# Mutating an antibody Fv against a Stage 0 sporulation protein A homolog

Let's begin with an arginine. It sits in a loop of our target, a Stage 0 sporulation protein A homolog, and our antibody Fv meets it with acidic side chains. Every structure and binding effect here is computed rather than measured, and may be mistaken.

Here is the target: MARILICDDSNLSRGNLKKILTTKGHEIVGEAVNGEEACKKYSELKPELVTMDITMPKMDGIAALKKIIQENPRAKVIMISALGQAPKILEAINSGAKSYVTKPFDANKVLSAVDEVLKA

And the starting binder: VH: QVQLVQSGAEVKKPGASVKVSCKGSGYNFANNLVHWVRQAPGQRLEWIGEIFPKKDDAKYNQKFKGRVTLTVDISASTAYMELSSLRSEDTAVYYCARSSIRGRLDIWGQGTLVTVSS VL: DVVMTQSPLSLPVTPGEPASISCRSSQSSPWYLRFRGINWYLQKPGQSPQLLIYGLSNRYSGVPDRFSGSGSGTDFTLKISRVEAEDVGVYYCMQGVKGRITFGQGTKVEIK

This is the structural model for those sequences.
């Protein structure tokens, strides 16, 4: 069971992901709706894991990922992507993301990705 | 420029200890991992461990656990590796290396030759 | 631990010709983690190792485009399209995703 920060500008996507994670007993310690807010809350809340949507206003998820990794090279970040974002997924992995999950969410795939990243 | 500068060569007898220093400059020392890797003559590179300076948190290759201690002095931007109970098999060049993402050792020190002989 | 096994261990080459170095990991990882954790280093004679390729196929800053990395499953390859005299040295593959960091045995590339 882990302390998780969810970063996504979509209320629906955050709600769906929160439901999946809390059902398995993970604690959602915060939510962010853009990359700037994600970086601030990462520093404040010190989550064990972050889910980070790629497309967000102000600062996108890849830029936020890079700042979080600069702060903590061991940060555990799972990227959330839409279909057709394979180049962005690879950029994120090369920038230190640990895994990715595509929308629409499959609960088993989300939970498997989270479990695998937390063990690493 | 980003660089790591290590302390000079050491000659030690079996049973002694050695402490190698690694000074980083040109980057945010506290926020980057420092890895230690050694290379015995004619052998492959061997990872000893890593330390995250900001948290003073070290991880070790279990082969060396109990004989190696990794420490840092953030104010001096310096990492240290101390290896105790030296054996002739510990004769090697010892390197420090920086990474901002674990497993990507992009800047290496010049190496420190440690010779263990009776 | 993940064991990295290189072949060949010695690779004499003629300048201007291609060279290829293989590396096999003892454990599989999901494809996207190989992009983060499979790296190649060159240690030129008398020098410290230097990063060539990170994340399977990305050239580090300043690395010539004659170097390329690839792989699938547990099998990885470093290619030099046209070997130059400055490319001599020992090449190491490395993984840093699972467990402790482990290096291959090294492949010594030298001019025939």
């Amino acid at each position: 069971m882990a302390r998780i920060l969810i970063c996504d500008d979509s209320n629906l996507s955050r709600g769906n992901l929160k439901k999946i994670l809390t059902t398995k007993g993970h604690e959602i310690v915060g939510e962010a709706v853009n990359g700037e807010e994600a970086c601030k809350k990462y520093s404040e809340l010190k989550p064990e894991l972050v889910t980070m949507d790629i497309t967000m206003p102000k600062m996108d998820g890849i830029a936020a990922l890079k700042k979080i990794i600069q702060e903590n090279p061991r940060a555990k970040v799972i990227m959330i992507s839409a279909l057709g974002q394979a180049p962005k997924i690879l950029e994120a992995i090369n920038s230190g993301a640990k895994s990715y999950v595509t929308k629409p969410f499959d609960a088993n795939k989300v939970l498997s990705a989270v479990d695998e990243v937390l063990k690493a | 420029q980003v660089q790591l500068v290590q302390s000079g060569a050491e000659v030690k007898k079996p049973g002694a200890s050695v402490k190698v220093s690694c000074k980083g400059s040109g980057y945010n020392f506290a926020n980057n991992l420092v890895h230690w890797v050694r290379q015995a003559p004619g052998q492959r590179l061997e990872w000893i461990g890593e330390i995250f300076p900001k948290k003073d948190d070290a991880k070790y290759n279990q082969k060396f656990k109990g004989r190696v201690t990794l420490t840092v002095d953030i104010s001096a931007s310096t990492a240290y590796m101390e290896l105790s109970s030296l054996r002739s098999e510990d004769t090697a060049v010892y390197y420090c290396a920086r990474s901002s993402i674990r497993g990507r050792l992009d800047i290496w020190g010049q190496g420190t030759l440690v010779t263990v002989s009776s | 631990d993940v064991v990295m096994t290189q072949s060949p261990l010695s690779l004499p080459v003629t300048p201007g010709e291609p060279a290829s170095i293989s590396c096999r990991s003892s454990q599989s990882s999901p494809w996207y983690l190989r992009f983060r954790g499979i790296n190649w280093y060159l240690q030129k004679p008398g020098q410290s190792p230097q990063l060539l390729i990170y994340g399977l196929s990305n050239r580090y800053s300043g690395v010539p485009d004659r170097f390329s990395g690839s792989g699938s499953g547990t099998d990885f390859t470093l290619k030099i399209s046209r070997v130059e005299a400055e490319d001599v040295g020992v090449y190491y593959c490395m993984q840093g995703v699972k467990g402790r960091i482990t290096f291959g045995q090294g492949t010594k590339v030298e001019i025939k």

Numbering is sequential along each chain. Binder residues carry VH or VL; all others are the target's.

That arginine, Arg74, forms salt bridges with VH Glu50 and VH Asp57. Nearby, CDR-H3 reaches Asn94 through Gly96, while CDR-L1 covers helical Leu90 and Ile93 and the strand at Ser99 and Tyr100. We compare each step with the parent, the best design so far.

## Step 1: VH S100K, VL F35A

With these mutations, predicted affinity roughly matches the parent's, so the parent stays. VH Lys100 in CDR-H3 only grazes Ile69 and Pro73, as serine does. In CDR-L1, removing the VL Phe35 ring gives up packing against Leu90, which suggests that contact is dispensable.

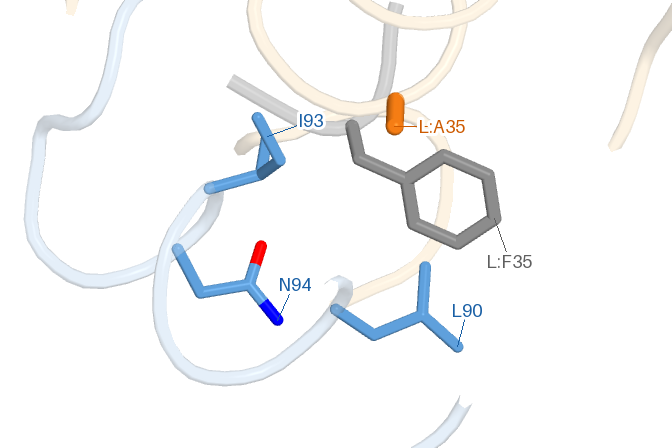
VL F35A beside Leu90, Ile93 and Asn94, with the old side chain gray, the new one orange and target residues blue. Throughout, dashed lines are the polar contacts of just the one model drawn; the text counts only contacts that most of the models share.

## Step 2: VH N31H, VH D57Y, VL P30N

These substitutions sharply reduce predicted affinity, and the variant cannot be reliably placed on the target. In the parent, VH Asn31 hydrogen-bonds to the Gln70 backbone, VL Pro30 rests against Glu116, and VH Asp57 pairs with Arg74. Tyrosine cannot supply that negative charge, which may be part of the trouble.

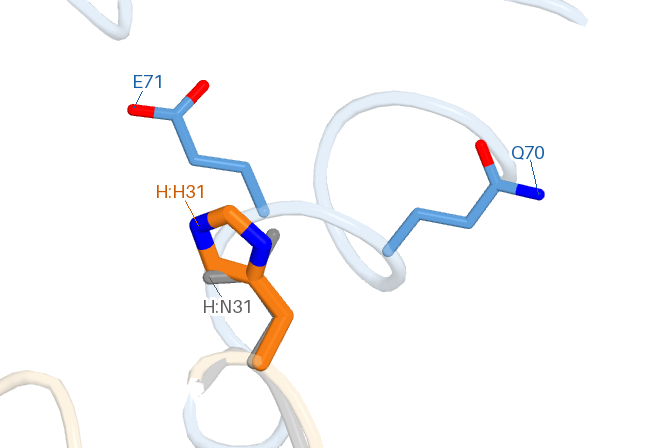
VH N31H, laid onto the parent's pose, near Gln70 and Glu71.

## Step 3: VH D57W, VL N58L

My guess, from the prediction, is that this pair greatly weakens binding. No dependable structure emerges, so we reason from chemistry. Tryptophan cannot form the salt bridge to Arg74, and leucine in CDR-L2 cannot replace the hydrogen bond from VL Asn58 to Asn94.

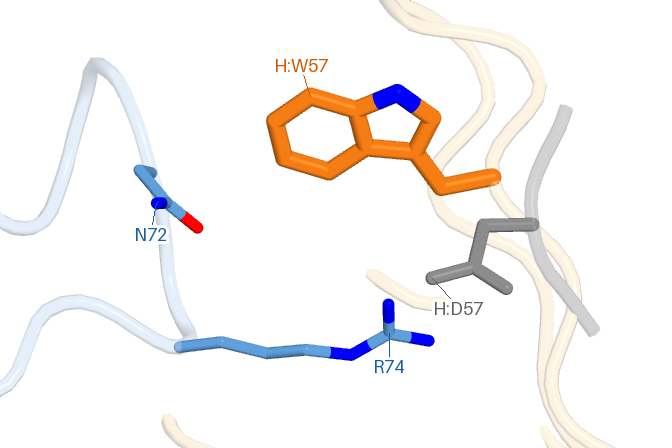
VH D57W with Asn72 and Arg74.

## Step 4: VH S100K, VL L33Q, VL R100P

The computed outcome is a complex about as stable as before, and we keep the parent. The binder shifts, and VH Lys100 now lies against Ile69 and Gln70, bonding to the latter's backbone. Neither new VL side chain holds the target. VL Arg34 picks up Ser99 and Tyr100 as neighboring aromatics lose packing, so gains and losses may cancel.

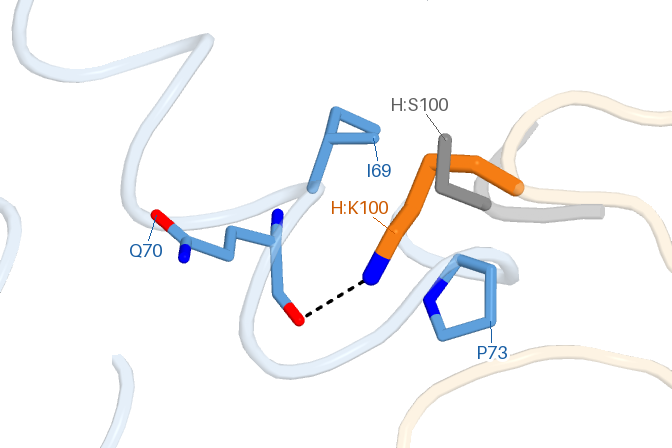
VH S100K with Ile69, Gln70 and Pro73.

## Step 5: VH S100K, VL S29F

Taken as a pair, these mutations appear to favor binding in the prediction, and both carry forward. Yet VH Lys100 merely brushes the target, and VL position 29 makes no lasting contact before or after. Elsewhere, VH Phe52 settles against Arg74, and Asn94 trades a hydrogen bond with VL Asn58 for one with VH Arg104. The benefit may be indirect.

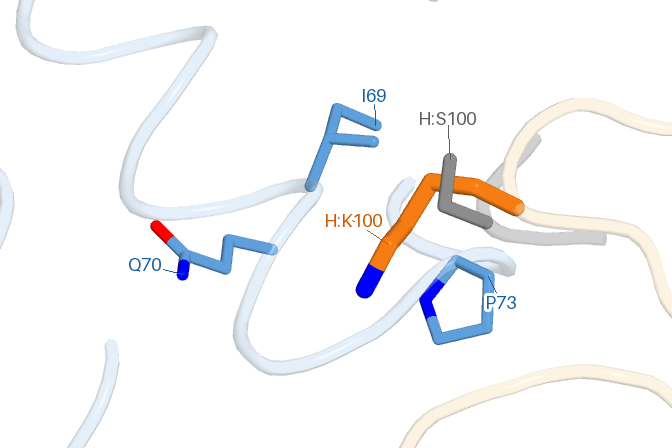
VH S100K alongside Ile69, Gln70 and Pro73.

## Step 6: VH K59Q, VL Y54T

This variant is expected to bind about as avidly as the parent, which stays. Glutamine at VH position 59 keeps the packing on Arg74 while removing a positive charge beside it. You might expect relief from repulsion, but no net gain appears. The VL framework mutation loses only a glancing contact with Asn94.

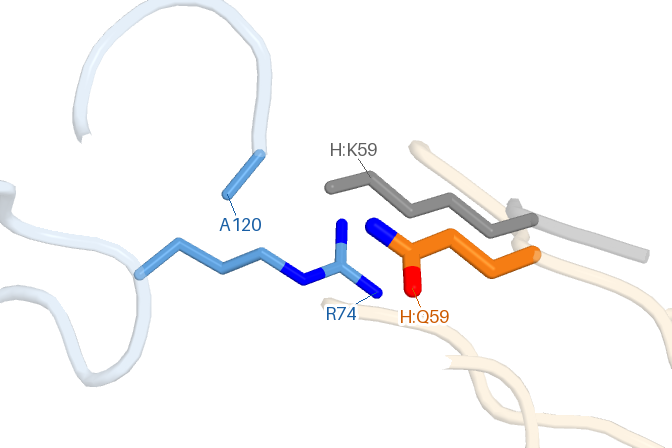
VH K59Q with Arg74 and Ala120.

## Step 7: VH D57I, VH R104K

With these mutations, predicted affinity falls far below the parent's, and the binder's placement is uncertain. Isoleucine offers Arg74 no countercharge. Lysine stays positive but lacks the flat, hydrogen-bonding guanidinium of VH Arg104, which engages Asn94 in the parent. Either change could be responsible.

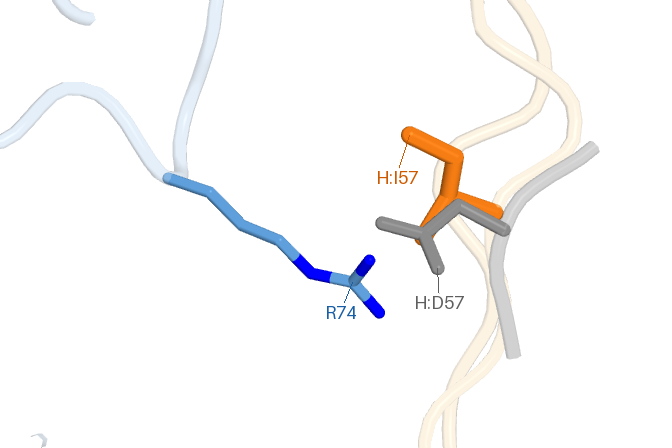
VH D57I beside Arg74.

## Step 8: VH N31F, VH R104L, VL Y32M

These substitutions greatly reduce modelled affinity, leaving no trustworthy structure. VH Asn31 is peripheral in the parent, so I suspect the other positions. Leucine's side chain cannot hydrogen-bond to Asn94. Methionine lacks the ring and hydroxyl of VL Tyr32, which covers Ile93, Ser99 and Tyr100 and bonds to Ser99.

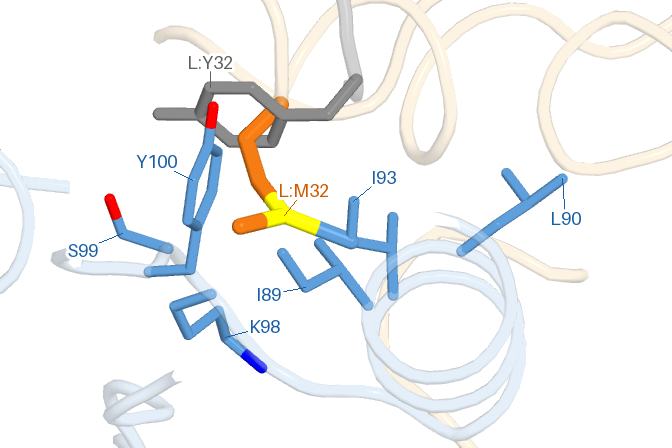
VL Y32M among Ile89, Leu90, Ile93, Lys98, Ser99 and Tyr100.

## Step 9: VH N31I, VH D57E, VH I101Q

My reading of the prediction is that this set weakens binding. VH Ile31 stays marginal. VH Glu57 keeps a backbone hydrogen bond to Arg74 but loses the salt bridge here. VH Gln101 exchanges isoleucine's packing on Gly96 for hydrogen bonds to the Asn94 and Gly96 backbones, which may not repay the cost of stripping water from an amide.

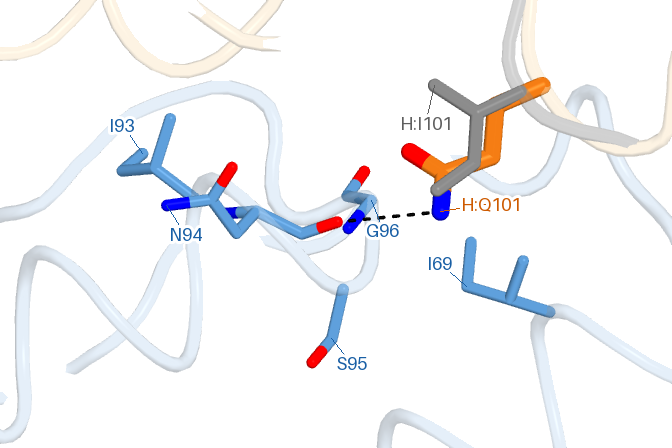
VH I101Q with Ile69 and Ile93 through Gly96.

## Step 10: VH I51D, VH F52L, VL Y32S

The computed outcome is a strongly destabilized complex, with no clear binding arrangement. In the parent, VH Phe52 lies across Asn72, Pro73 and Arg74, and VL Tyr32 spans helix and strand; smaller residues probably cover less. VH Ile51 hardly meets the target, so a charge there might instead disturb CDR-H2 itself.

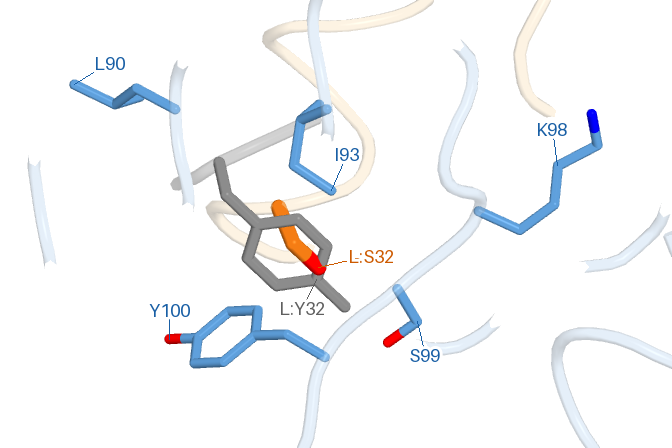
VL Y32S with Leu90, Ile93, Lys98, Ser99 and Tyr100.

## Step 11: VH D57E, VH I101L, VL Y32L

Taken together, these mutations appear to strongly disfavor modelled binding. This time VH Glu57 keeps the salt bridge, and VH Leu101 retains its packing and adds Ile69. VL Leu32, however, lets go of Ser99, while VL Trp31, VL Arg36 and VH Arg104 also lose contacts. That points toward the missing tyrosine without isolating it.

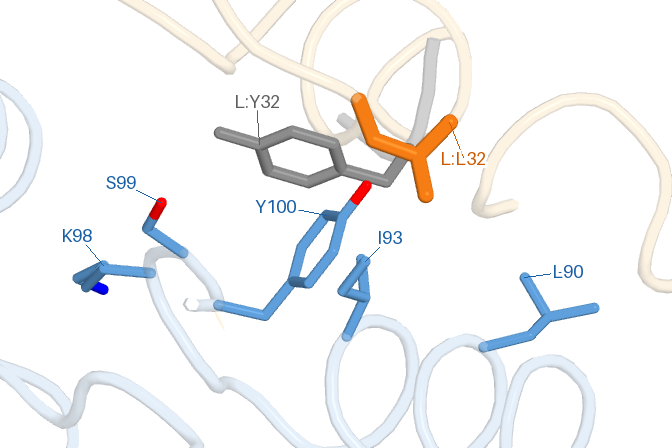
VL Y32L with Leu90, Ile93, Lys98, Ser99 and Tyr100.

## Step 12: VH N31T, VH R102A

This variant is expected to bind more avidly, and it becomes the parent. VH Thr31, like asparagine, skims Gln70, Glu71 and Pro73. VH Arg102 has no stable partner, whereas alanine just reaches Lys98, so shedding positive charge near that lysine may help. Asn94 gains a hydrogen bond with the VL Phe35 backbone and loses one with VH Arg104.

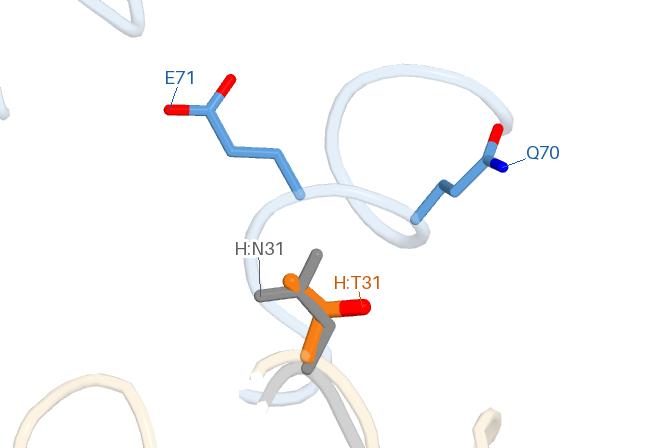
VH N31T near Gln70 and Glu71.

## Step 13: VL L33Q, VL F35A

With these CDR-L1 mutations, predicted affinity rises, and both carry forward. VL Gln33 hydrogen-bonds to Glu116, as leucine's side chain cannot. VL Ala35 sits against Ile93, giving up phenylalanine's contacts with Leu90 and Asn94. VL Trp31 reaches Ile89, and VL Tyr32 moves its hydrogen bond from Ser99 to Glu116. Each mutation appears earlier in a neutral step, so context probably matters.

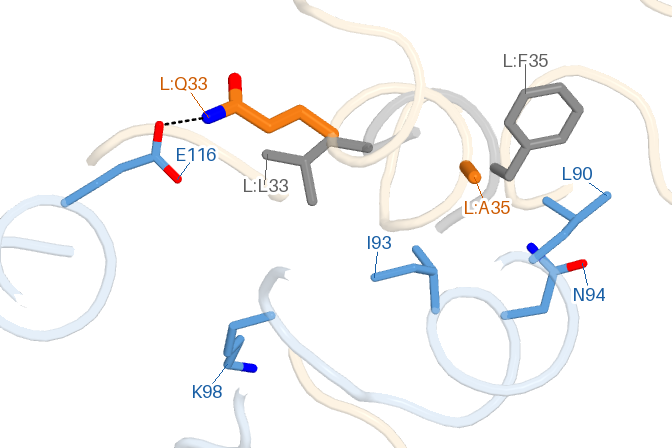
VL F35A and VL L33Q with Leu90, Ile93, Asn94, Lys98 and Glu116.

## Step 14: VH K55E, VL S57L, VL R100P

These substitutions, in CDR-H2, CDR-L2 and CDR-L3, enhance predicted affinity and give us a new parent. None of these positions touches the target consistently, before or after, so contacts don't explain the gain. A less positive binder may simply suit a site bearing Arg74 and Lys98.

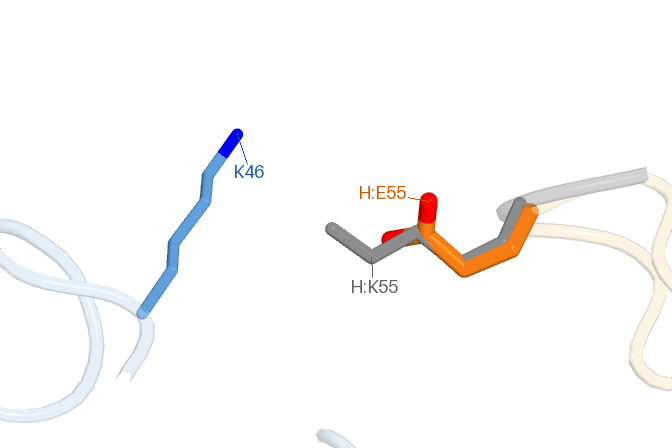
VH K55E with the target's Lys46.

## Step 15: VL Y32F, VL R36F

My guess, following the prediction, is that this pair greatly weakens binding. Without the hydroxyl, VL Phe32 loses the hydrogen bond to Glu116, and it packs only against Ser99. VL Phe36 touches Gly96 and Lys98 but cannot make arginine's bond to the Lys98 backbone. Hydrogen bonds gained by VH Ala102 and VL Gln33 apparently fail to compensate.

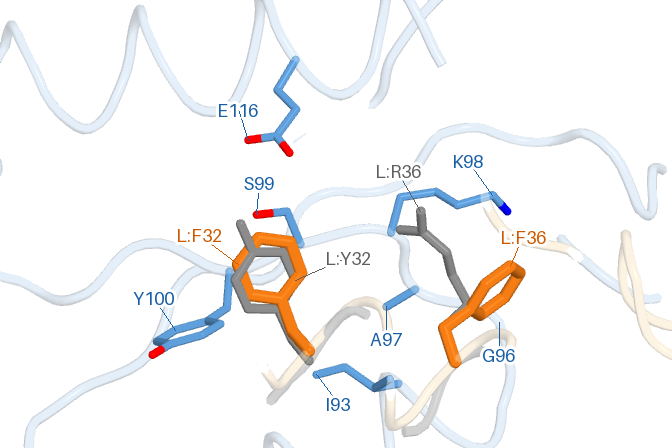
VL Y32F and VL R36F with Ile93, Gly96 through Tyr100, and Glu116.

## What this target wants

The best design comes from step 14 and is predicted to bind far better than the start. It carries N31T, K55E, S100K and R102A in VH, and S29F, L33Q, F35A, S57L and R100P in VL.

Here is its sequence: VH: QVQLVQSGAEVKKPGASVKVSCKGSGYNFATNLVHWVRQAPGQRLEWIGEIFPKEDDAKYNQKFKGRVTLTVDISASTAYMELSSLRSEDTAVYYCARSKIAGRLDIWGQGTLVTVSS VL: DVVMTQSPLSLPVTPGEPASISCRSSQSFPWYQRARGINWYLQKPGQSPQLLIYGLLNRYSGVPDRFSGSGSGTDFTLKISRVEAEDVGVYYCMQGVKGPITFGQGTKVEIK

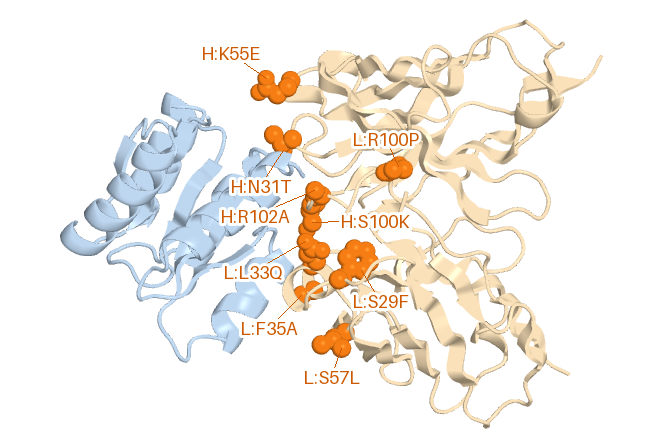
The final complex, with the target pale blue, the binder pale orange and side chains that differ from the start as orange spheres.

So we return to Arg74. The predictions favor meeting it with carboxylates, VH Glu50 and VH Asp57, while hydrophobic VH Leu33 and VH Phe52 cover its loop and VH Lys54 pairs with Glu71. In the middle, they favor VH Ile101 against Ser95, with VH Arg104 and VL Arg36 donating hydrogen bonds to the backbones of Asn94 and Lys98, respectively.

Across the helix and strand, they favor aromatics that can also hydrogen-bond: VL Trp31 on Ile89, Leu90 and Tyr100, and VL Tyr32 reaching from Ile93 to Glu116. A small residue suffices at VL position 35, and trimming unpartnered positive charges may help.

What should you avoid? Every variant replacing VH Asp57, VH Arg104 or VL Tyr32 is predicted to bind less well, even with a similar side chain. Those mutations always come with others, so individual blame is an inference, but the predictions favor keeping that aspartate, arginine and tyrosine and varying the residues around them.